# Mutating a minibinder against a Mucorales oxidoreductase

The target is an oxidoreductase from Mucorales, or possibly one domain of it: MTKQIVLITGCSKGGIGYALSQKFAEEGHHVIATTRNVDALEGLEAFGCEKEALDINDPTSINTVVQKIIDRVGRIDVLINNAGAPAVGALMDIDLKVAHQCVNTNVFGTLAMSKAVAAHMAKKGSGKIVNIGSVVGYVSTPWAGIYALSKAAVHSMSDTLRLELKPFGIQVVVVAPGAIKSNFGSAGAKTVNVPEDSLYASVAKFIIARANMSQGAGNTPNEVFARHVVKKITQPVSPRYITYGATSWVFLLFYYLPFFIKDLIFYRKFGLNQLKPKKD

The starting design is a 65-residue minibinder: MRSFREFRRRFGLSSSSSDEEWAEALLELLFGSDDGGFFDDADQRELPRDLLREFRRRARERRRR

Computed backbone of the complex, before any changes:
Amino acid sequence: MTKQIVLITGCSKGGIGYALSQKFAEEGHHVIATTRNVDALEGLEAFGCEKEALDINDPTSINTVVQKIIDRVGRIDVLINNAGAPAVGALMDIDLKVAHQCVNTNVFGTLAMSKAVAAHMAKKGSGKIVNIGSVVGYVSTPWAGIYALSKAAVHSMSDTLRLELKPFGIQVVVVAPGAIKSNFGSAGAKTVNVPEDSLYASVAKFIIARANMSQGAGNTPNEVFARHVVKKITQPVSPRYITYGATSWVFLLFYYLPFFIKDLIFYRKFGLNQLKPKKD
Amino acid sequence: MRSFREFRRRFGLSSSSSDEEWAEALLELLFGSDDGGFFDDADQRELPRDLLREFRRRARERRRR
Repeated sequence: MTKQIVLITGCSKGGIGYALSQKFAEEGHHVIATTRNVDALEGLEAFGCEKEALDINDPTSINTVVQKIIDRVGRIDVLINNAGAPAVGALMDIDLKVAHQCVNTNVFGTLAMSKAVAAHMAKKGSGKIVNIGSVVGYVSTPWAGIYALSKAAVHSMSDTLRLELKPFGIQVVVVAPGAIKSNFGSAGAKTVNVPEDSLYASVAKFIIARANMSQGAGNTPNEVFARHVVKKITQPVSPRYITYGATSWVFLLFYYLPFFIKDLIFYRKFGLNQLKPKKD
Repeated sequence: MRSFREFRRRFGLSSSSSDEEWAEALLELLFGSDDGGFFDDADQRELPRDLLREFRRRARERRRR
């Protein structure tokens, strides 16, 4: 593989973006790792990564960073849209401000980055945009409905972008992680709130457990995940979808299963069979 | 669990088993162990294909009612 200029969002230490940044750099690529607070990128300089502050919810931040890279290096070969925000809670309990923030970051931040970078890729006639989705983008689960809908939107948006950008030599790839060990879920767990008057108060333990799924002992280490993904992204022609990580095959199976059986399984898995509705 | 026949035998499932009985068995198979163990060998991965075939058949039968 010829040396590539790789721009990655959401690269804070402990997450997938950090592991991807490290792995691309180890493979000899020029990596520009970004996050909102550059202190969270500590350690990546040892692998030769450049570090930049970037807020994908701020159009001025996006335009400034992208233009700075183009002025200095001349091109961006691979954009990895990894920045994302969690949202855990029953849909009837979710704070709509949290919901809006999740969708703005995951969907519209990804689109804004893609627009800014694709303009330069189209001019060059080549490029690869990689959008980090999720297995919950295929099949939603209780207690993560806002997050799941945001990732389903990323998948749908990516499918459209893949078609619209192909005439300009731009590939669009969705990466759909399964259960990957990361700090992403820990951040979500700290913000989970089940109100006392919730319809779901009697099963709050399952809602909290959903927020902690990233800490499971069987979860795929982020460096193992990064090795797999970088291998696929550095091919001349990448797969349209890269689905990998613990439990990912279960979600692929459920994608094709009829609703009657997967609803029964999820009803039990996520504790809805134990719900005691309040009266009065 | 490496085959559909073995899965049915282990969990006591038949064509007359309820959807709830199937769901409970699948819950245990898919989420009751660390690795789903029975899908770690390519020669032993017929089970997902057979599950899809079975439940597509059951879905069609439910629609006719």

The site is a mostly helical stretch of the target from Trp249 to Lys269, rich in aromatic and aliphatic side chains and ending in the positively charged Arg268 and Lys269. Every verdict on binding comes from a predicted interface: structures and outcomes alike are computed, not measured.

Each step mutates the parent, meaning the best design so far. The first parent is the starting design, which cannot be placed on the target with confidence.

Step 1. The binder takes glutamate in place of Phe55, a helix 3 residue with no reliable contacts to inspect. The predicted effect on binding is unfavorable, and the parent stays. The variant's placement is just as uncertain, so contacts cannot explain the result, though a charge may be unwelcome at this formerly hydrophobic position.

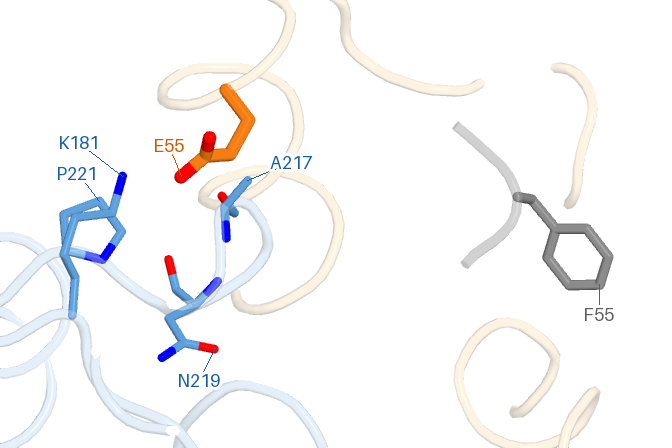
Glutamate (orange) in place of Phe55 (gray), with the old binder laid onto the new pose and target Lys181, Ala217, Asn219 and Pro221 in blue. The close-ups each come from a single predicted structure, whose polar contacts are dashed; the description keeps to bonds found in a majority of the models.

Step 2. Helix 2 receives glutamate in place of Asp19 and glutamine in place of Glu24, neither of which has an established partner yet. The bottom line is poorer predicted binding, and both are dropped. One mutation lengthens an acid and the other removes a charge, but with no dependable model of the complex, the cause remains open.

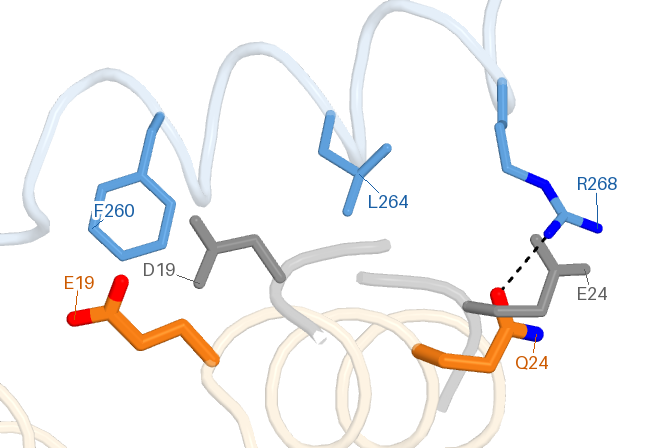
Glutamate in place of Asp19 and glutamine in place of Glu24, with target Phe260, Leu264 and Arg268.

Step 3. Leucine goes in place of Phe39, in a loop, and methionine in place of Phe55; neither ring has a defined position against the target. With this pair in place, predicted binding rises, and the variant becomes the parent. Leu39 rests on target Trp249, while Met55 lies against Leu257, Pro258 and Ile261. Flexible, nonpolar methionine may suit that patch better than a rigid ring or an acid, although the gain cannot be assigned to either mutation alone.

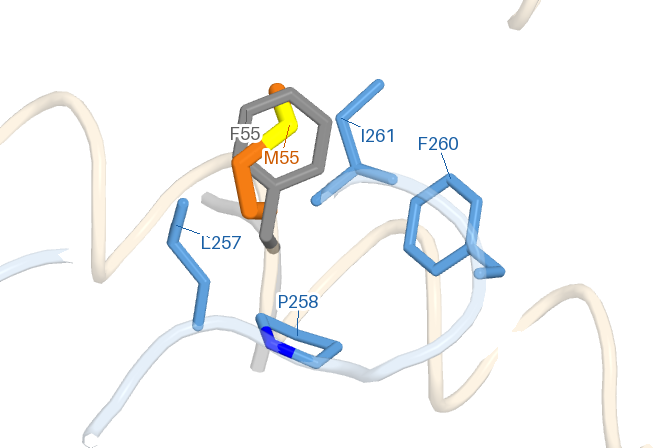
Methionine in place of Phe55, with target Leu257, Pro258, Phe260 and Ile261.

Step 4. The next mutation is aspartate in place of Glu20, a helix 2 residue that leans on target Arg268. Against the parent, this is predicted to leave binding about the same, so Glu20 stays. Asp20 forms a salt bridge with that arginine. An exposed ion pair competes with water, which may be why it brings no clear gain.

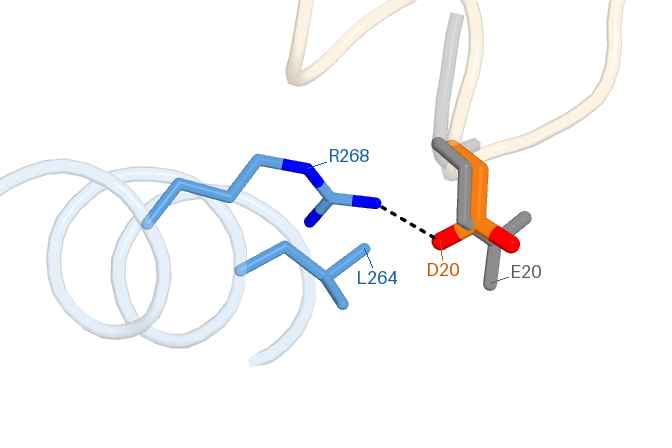
Aspartate in place of Glu20, with target Leu264 and Arg268.

Step 5. Isoleucine goes in place of Asp19, which touches target Phe260 from helix 2. The variant is expected to be a far poorer binder than the parent and is set aside. It no longer docks convincingly. A hydrophobic residue beside phenylalanine looks reasonable, but aspartate may help stabilize the start of the helix, a job that suits isoleucine poorly.

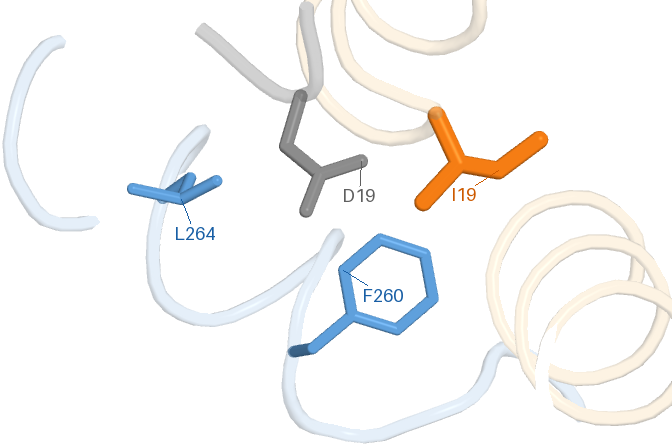
Isoleucine in place of Asp19, laid onto the parent's pose, with target Phe260 and Leu264.

Step 6. Helix 3 is changed by lysine in place of Ala59 and leucine in place of Arg62. Both old residues contact target Phe260, and Ala59 also meets Pro258. What follows is a large predicted impairment, and neither mutation is kept. No reliable pose remains. Lysine may crowd a space sized for alanine, though losing the arginine could also matter.

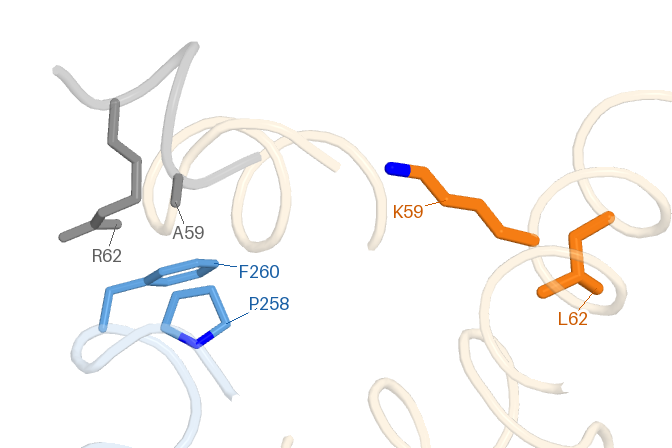
Lysine in place of Ala59 and leucine in place of Arg62, laid onto the parent's pose, with target Pro258 and Phe260.

Step 7. Helix 2 takes phenylalanine in place of Leu30, which lies against target Trp249, Val250 and Phe254. The computed effect on binding is favorable, and Phe30 is carried forward. The ring keeps Val250 and Phe254, gives up Trp249, and reaches Leu253 and Ile265, while the binder's Phe31 loses touch with Phe254. The broader side chain probably helps by bridging the site's two helical segments.

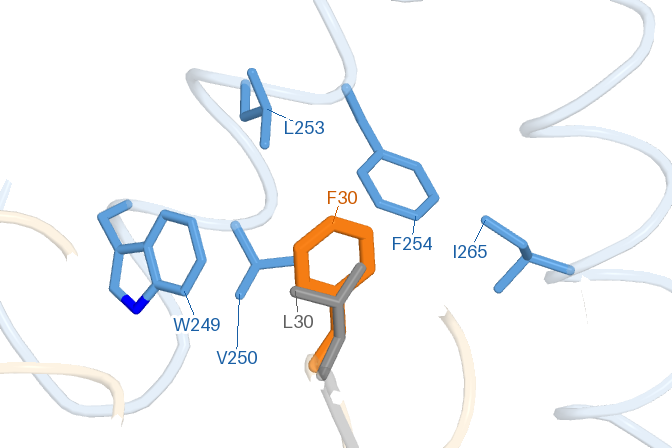
Phenylalanine in place of Leu30, with target Trp249, Val250, Leu253, Phe254 and Ile265.

Step 8. Aspartate goes in place of Glu24, which both rests against target Arg268 and forms a salt bridge with it. On balance, predicted binding is essentially unaffected, and the parent stands. Asp24 keeps the bridge but loses the packing, while the binder's Ala23 now touches the arginine. Either acid seems able to supply the charge here.

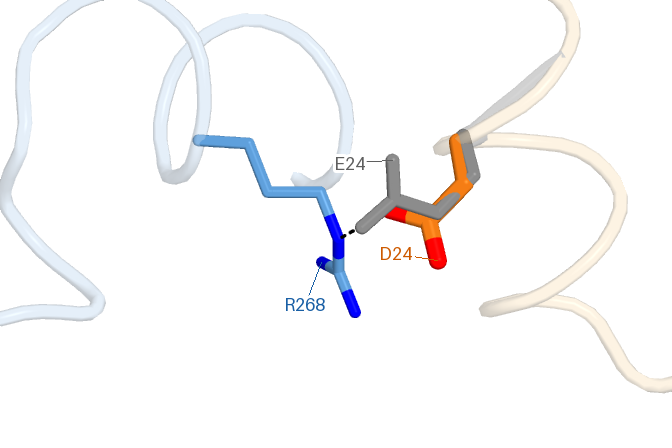
Aspartate in place of Glu24, with target Arg268.

Step 9. The binder takes phenylalanine in place of Leu26, which meets target Ile261 and Ile265 from helix 2. With the ring in place, predicted binding falls steeply, so Leu26 stays. Phe26 touches the same isoleucines, but the binder's Leu27 and Phe31 both lose Ile265. Leucine's shape probably lets its neighbors settle against the target, a reason to look beyond the mutated residue.

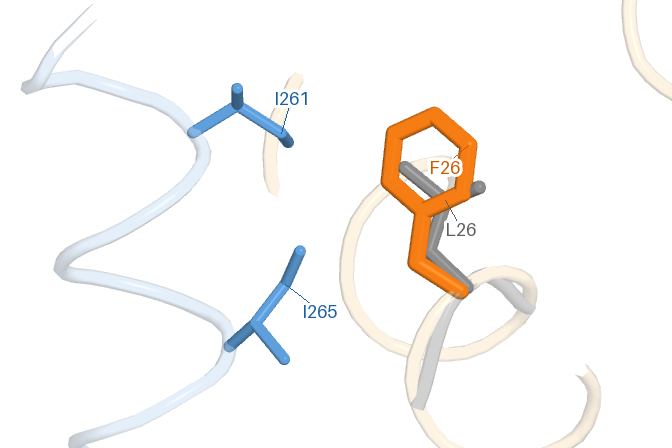
Phenylalanine in place of Leu26, with target Ile261 and Ile265.

Step 10. Helix 2 receives tryptophan in place of Glu24, the partner of target Arg268, and valine in place of Leu27, which contacts target Ile265, Arg268 and Lys269. Against the parent, the pair is predicted to make a much poorer binder and is discarded. Its placement becomes uncertain. Tryptophan cannot form the salt bridge and valine has less reach than leucine, so either could be responsible.

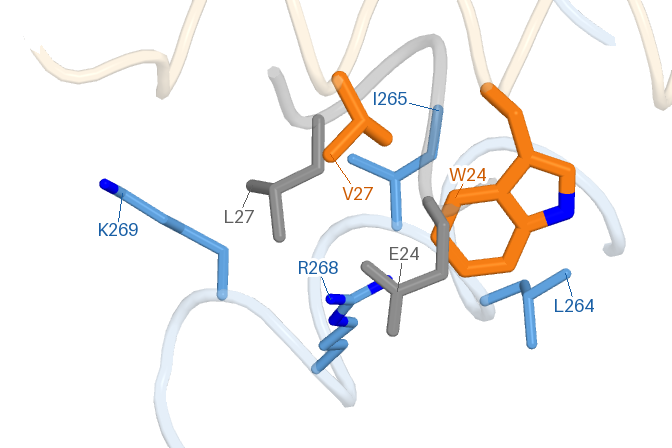
Tryptophan in place of Glu24 and valine in place of Leu27, with target Leu264, Ile265, Arg268 and Lys269.

Step 11. In helix 3, valine goes in place of Arg58 and leucine in place of Ala59. Both old residues touch target Phe260, with Ala59 also against Pro258. This variant is expected to bind far less well than the parent, which stays. No trustworthy contacts emerge. As in step 6, crowding at position 59 is plausible, but a second mutation again clouds the reading.

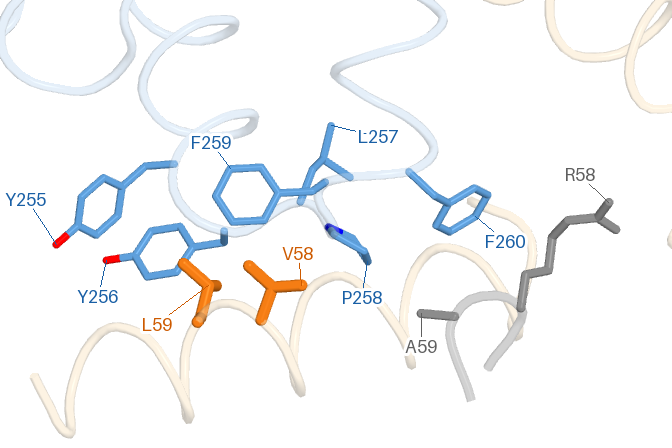
Valine in place of Arg58 and leucine in place of Ala59, laid onto the parent's pose, with target residues Tyr255 through Phe260.

Step 12. The binder is changed by valine in place of Leu27 and isoleucine in place of Arg58. Leu27 lies along target Ile265, Arg268 and Lys269, and Arg58 against Phe260. A severe impairment of modelled binding follows, and both are dropped. The variant finds no settled position. Both new side chains branch near the backbone, which may weaken their helices as well as alter the packing.

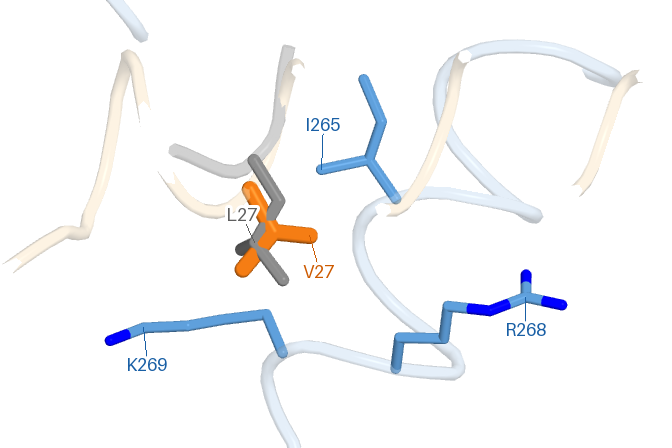
Valine in place of Leu27, with target Ile265, Arg268 and Lys269.

Step 13. Tryptophan goes in place of Leu27, beside target Ile265, Arg268 and Lys269, and isoleucine in place of Leu52, which reaches target Leu253, Tyr256 and Leu257 from helix 3. The predicted effect on binding is unfavorable, so both leucines stay. Trp27 retains the same partners, whereas Ile52 loses Leu257. That gap may account for the decline, though tryptophan's bulk could contribute.

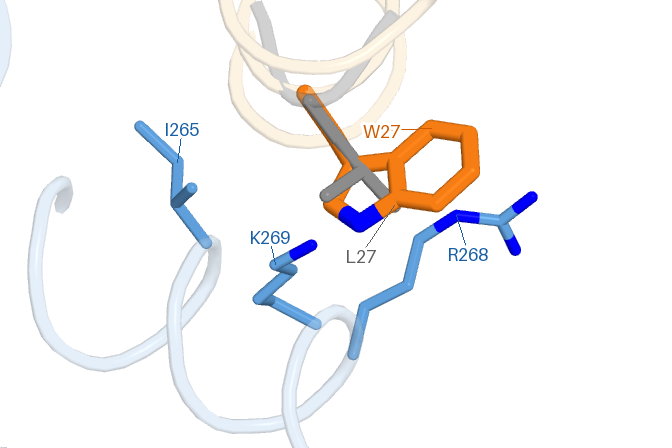
Tryptophan in place of Leu27, with target Ile265, Arg268 and Lys269.

Step 14. Helix 2 takes tyrosine in place of Glu24, which pairs with target Arg268, and glutamine in place of Phe31, which contacts target Val250, Ile265 and Lys269. The upshot is much poorer predicted binding, and the parent is retained. The complex can no longer be modelled with confidence. Losing the acid, putting a polar amide against hydrophobic residues, or both may be the cause.

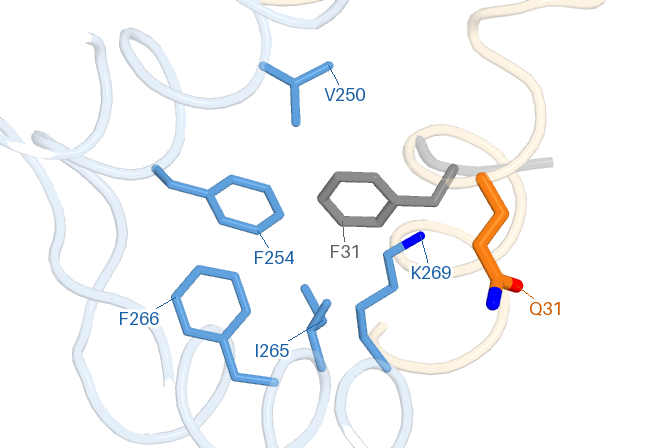
Glutamine in place of Phe31, with target Val250, Phe254, Ile265, Phe266 and Lys269.

Step 15. Isoleucine goes in place of Leu26, which sits against target Ile261 and Ile265, and phenylalanine in place of Arg56, a helix 3 residue that only grazes target Tyr256 and Pro258. With these in place, predicted binding falls sharply, and neither is kept. Yet Ile26 adds target Phe254 to its partners, the binder's Phe31 regains Phe254, and Phe56 settles onto Tyr256 and Pro258. The contacts do not explain this result: touching more need not mean fitting better.

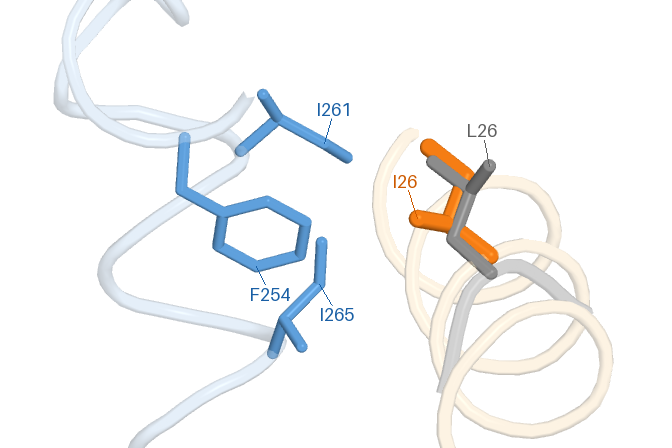
Isoleucine in place of Leu26, with target Phe254, Ile261 and Ile265.

Step 16. The binder receives isoleucine in place of Phe30, which spans target Val250, Leu253, Phe254 and Ile265, and tryptophan in place of Ala59, next to target Pro258 and Phe260. Compared with the parent, this is predicted to be a far poorer binder, and it is set aside. No dependable pose is found. Isoleucine may underfill one space while tryptophan overfills the other, but their effects cannot be separated.

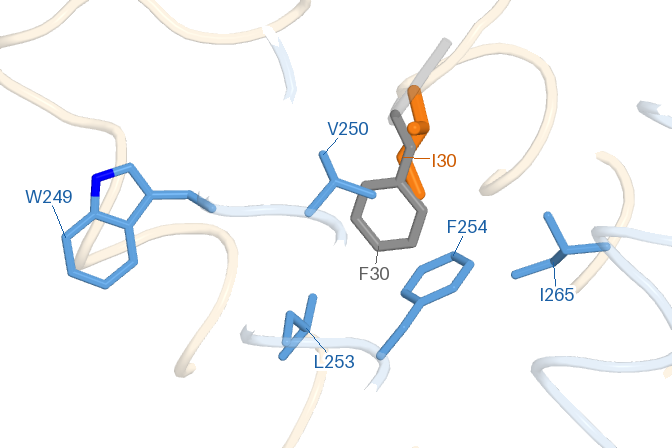
Isoleucine in place of Phe30, with target Trp249, Val250, Leu253, Phe254 and Ile265.

Step 17. Helix 3 takes phenylalanine in place of Leu47, which has no consistent contact with the target, and glutamine in place of Pro48, which just brushes target Leu253. The variant is expected to be a far better binder than the parent and replaces it. Gln48 now rests against Leu253, while Phe47 still has no steady target partner. Removing proline may regularize the helix, and the ring may support the binder's own fold, but neither mutation is tested alone.

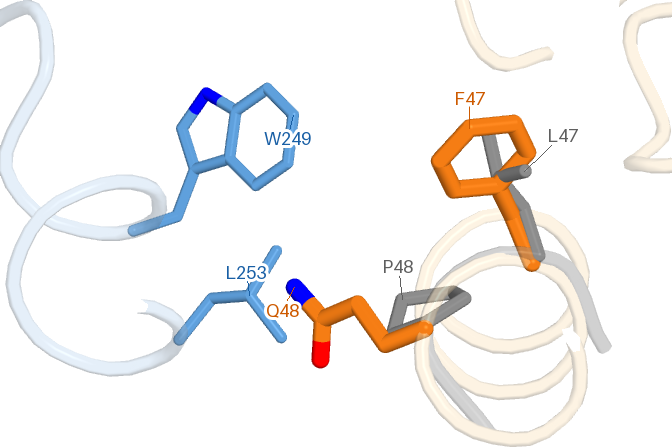
Phenylalanine in place of Leu47 and glutamine in place of Pro48, with target Trp249 and Leu253.

The best design overall comes from step 17 and carries Phe30, Leu39, Phe47, Gln48 and Met55. It has a confidently modelled interface and is predicted to bind far better than the starting design.

Its sequence is: MRSFREFRRRFGLSSSSSDEEWAEALLELFFGSDDGGFLDDADQREFQRDLLREMRRRARERRRR

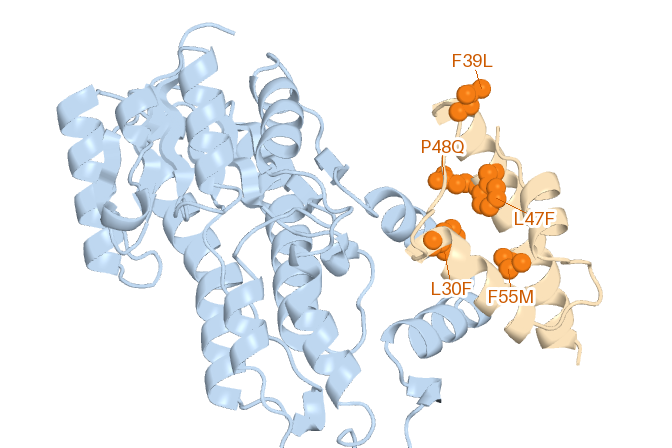
The whole final complex, with the target in pale blue, the binder in pale orange and side chains that differ from the start as orange spheres.

For this target, the predictions favor two binder helices covering a hydrophobic patch, with acidic residues at its edge. On helix 2, Leu26, Leu27, Phe30 and Phe31 gather around target Ile265. Single mutations support an aromatic ring at 30 but leucine at 26, and aspartate over isoleucine at 19. The binder's Glu20 and Glu24 face target Arg268, and aspartate serves about as well at either position.

On helix 3, the favored design sets Gln48 against target Leu253, and the nonpolar Leu52 and Met55 around target Leu257. Small Ala59 sits by target Pro258 and Phe260, with the binder's long Arg58 and Arg62 also against that ring. Target Trp249 is covered by the binder's Phe30, Phe38 and Gln44; Leu39 is no longer among its partners.

The predictions argue against a ring at binder position 26 and isoleucine at 19. More tentatively, because the evidence comes from paired mutations, they favor Phe47 with Gln48 over leucine with proline, and discourage enlarging Ala59, removing the acid at 24, making position 31 polar, or putting valine or isoleucine in place of the helical residues that meet the target.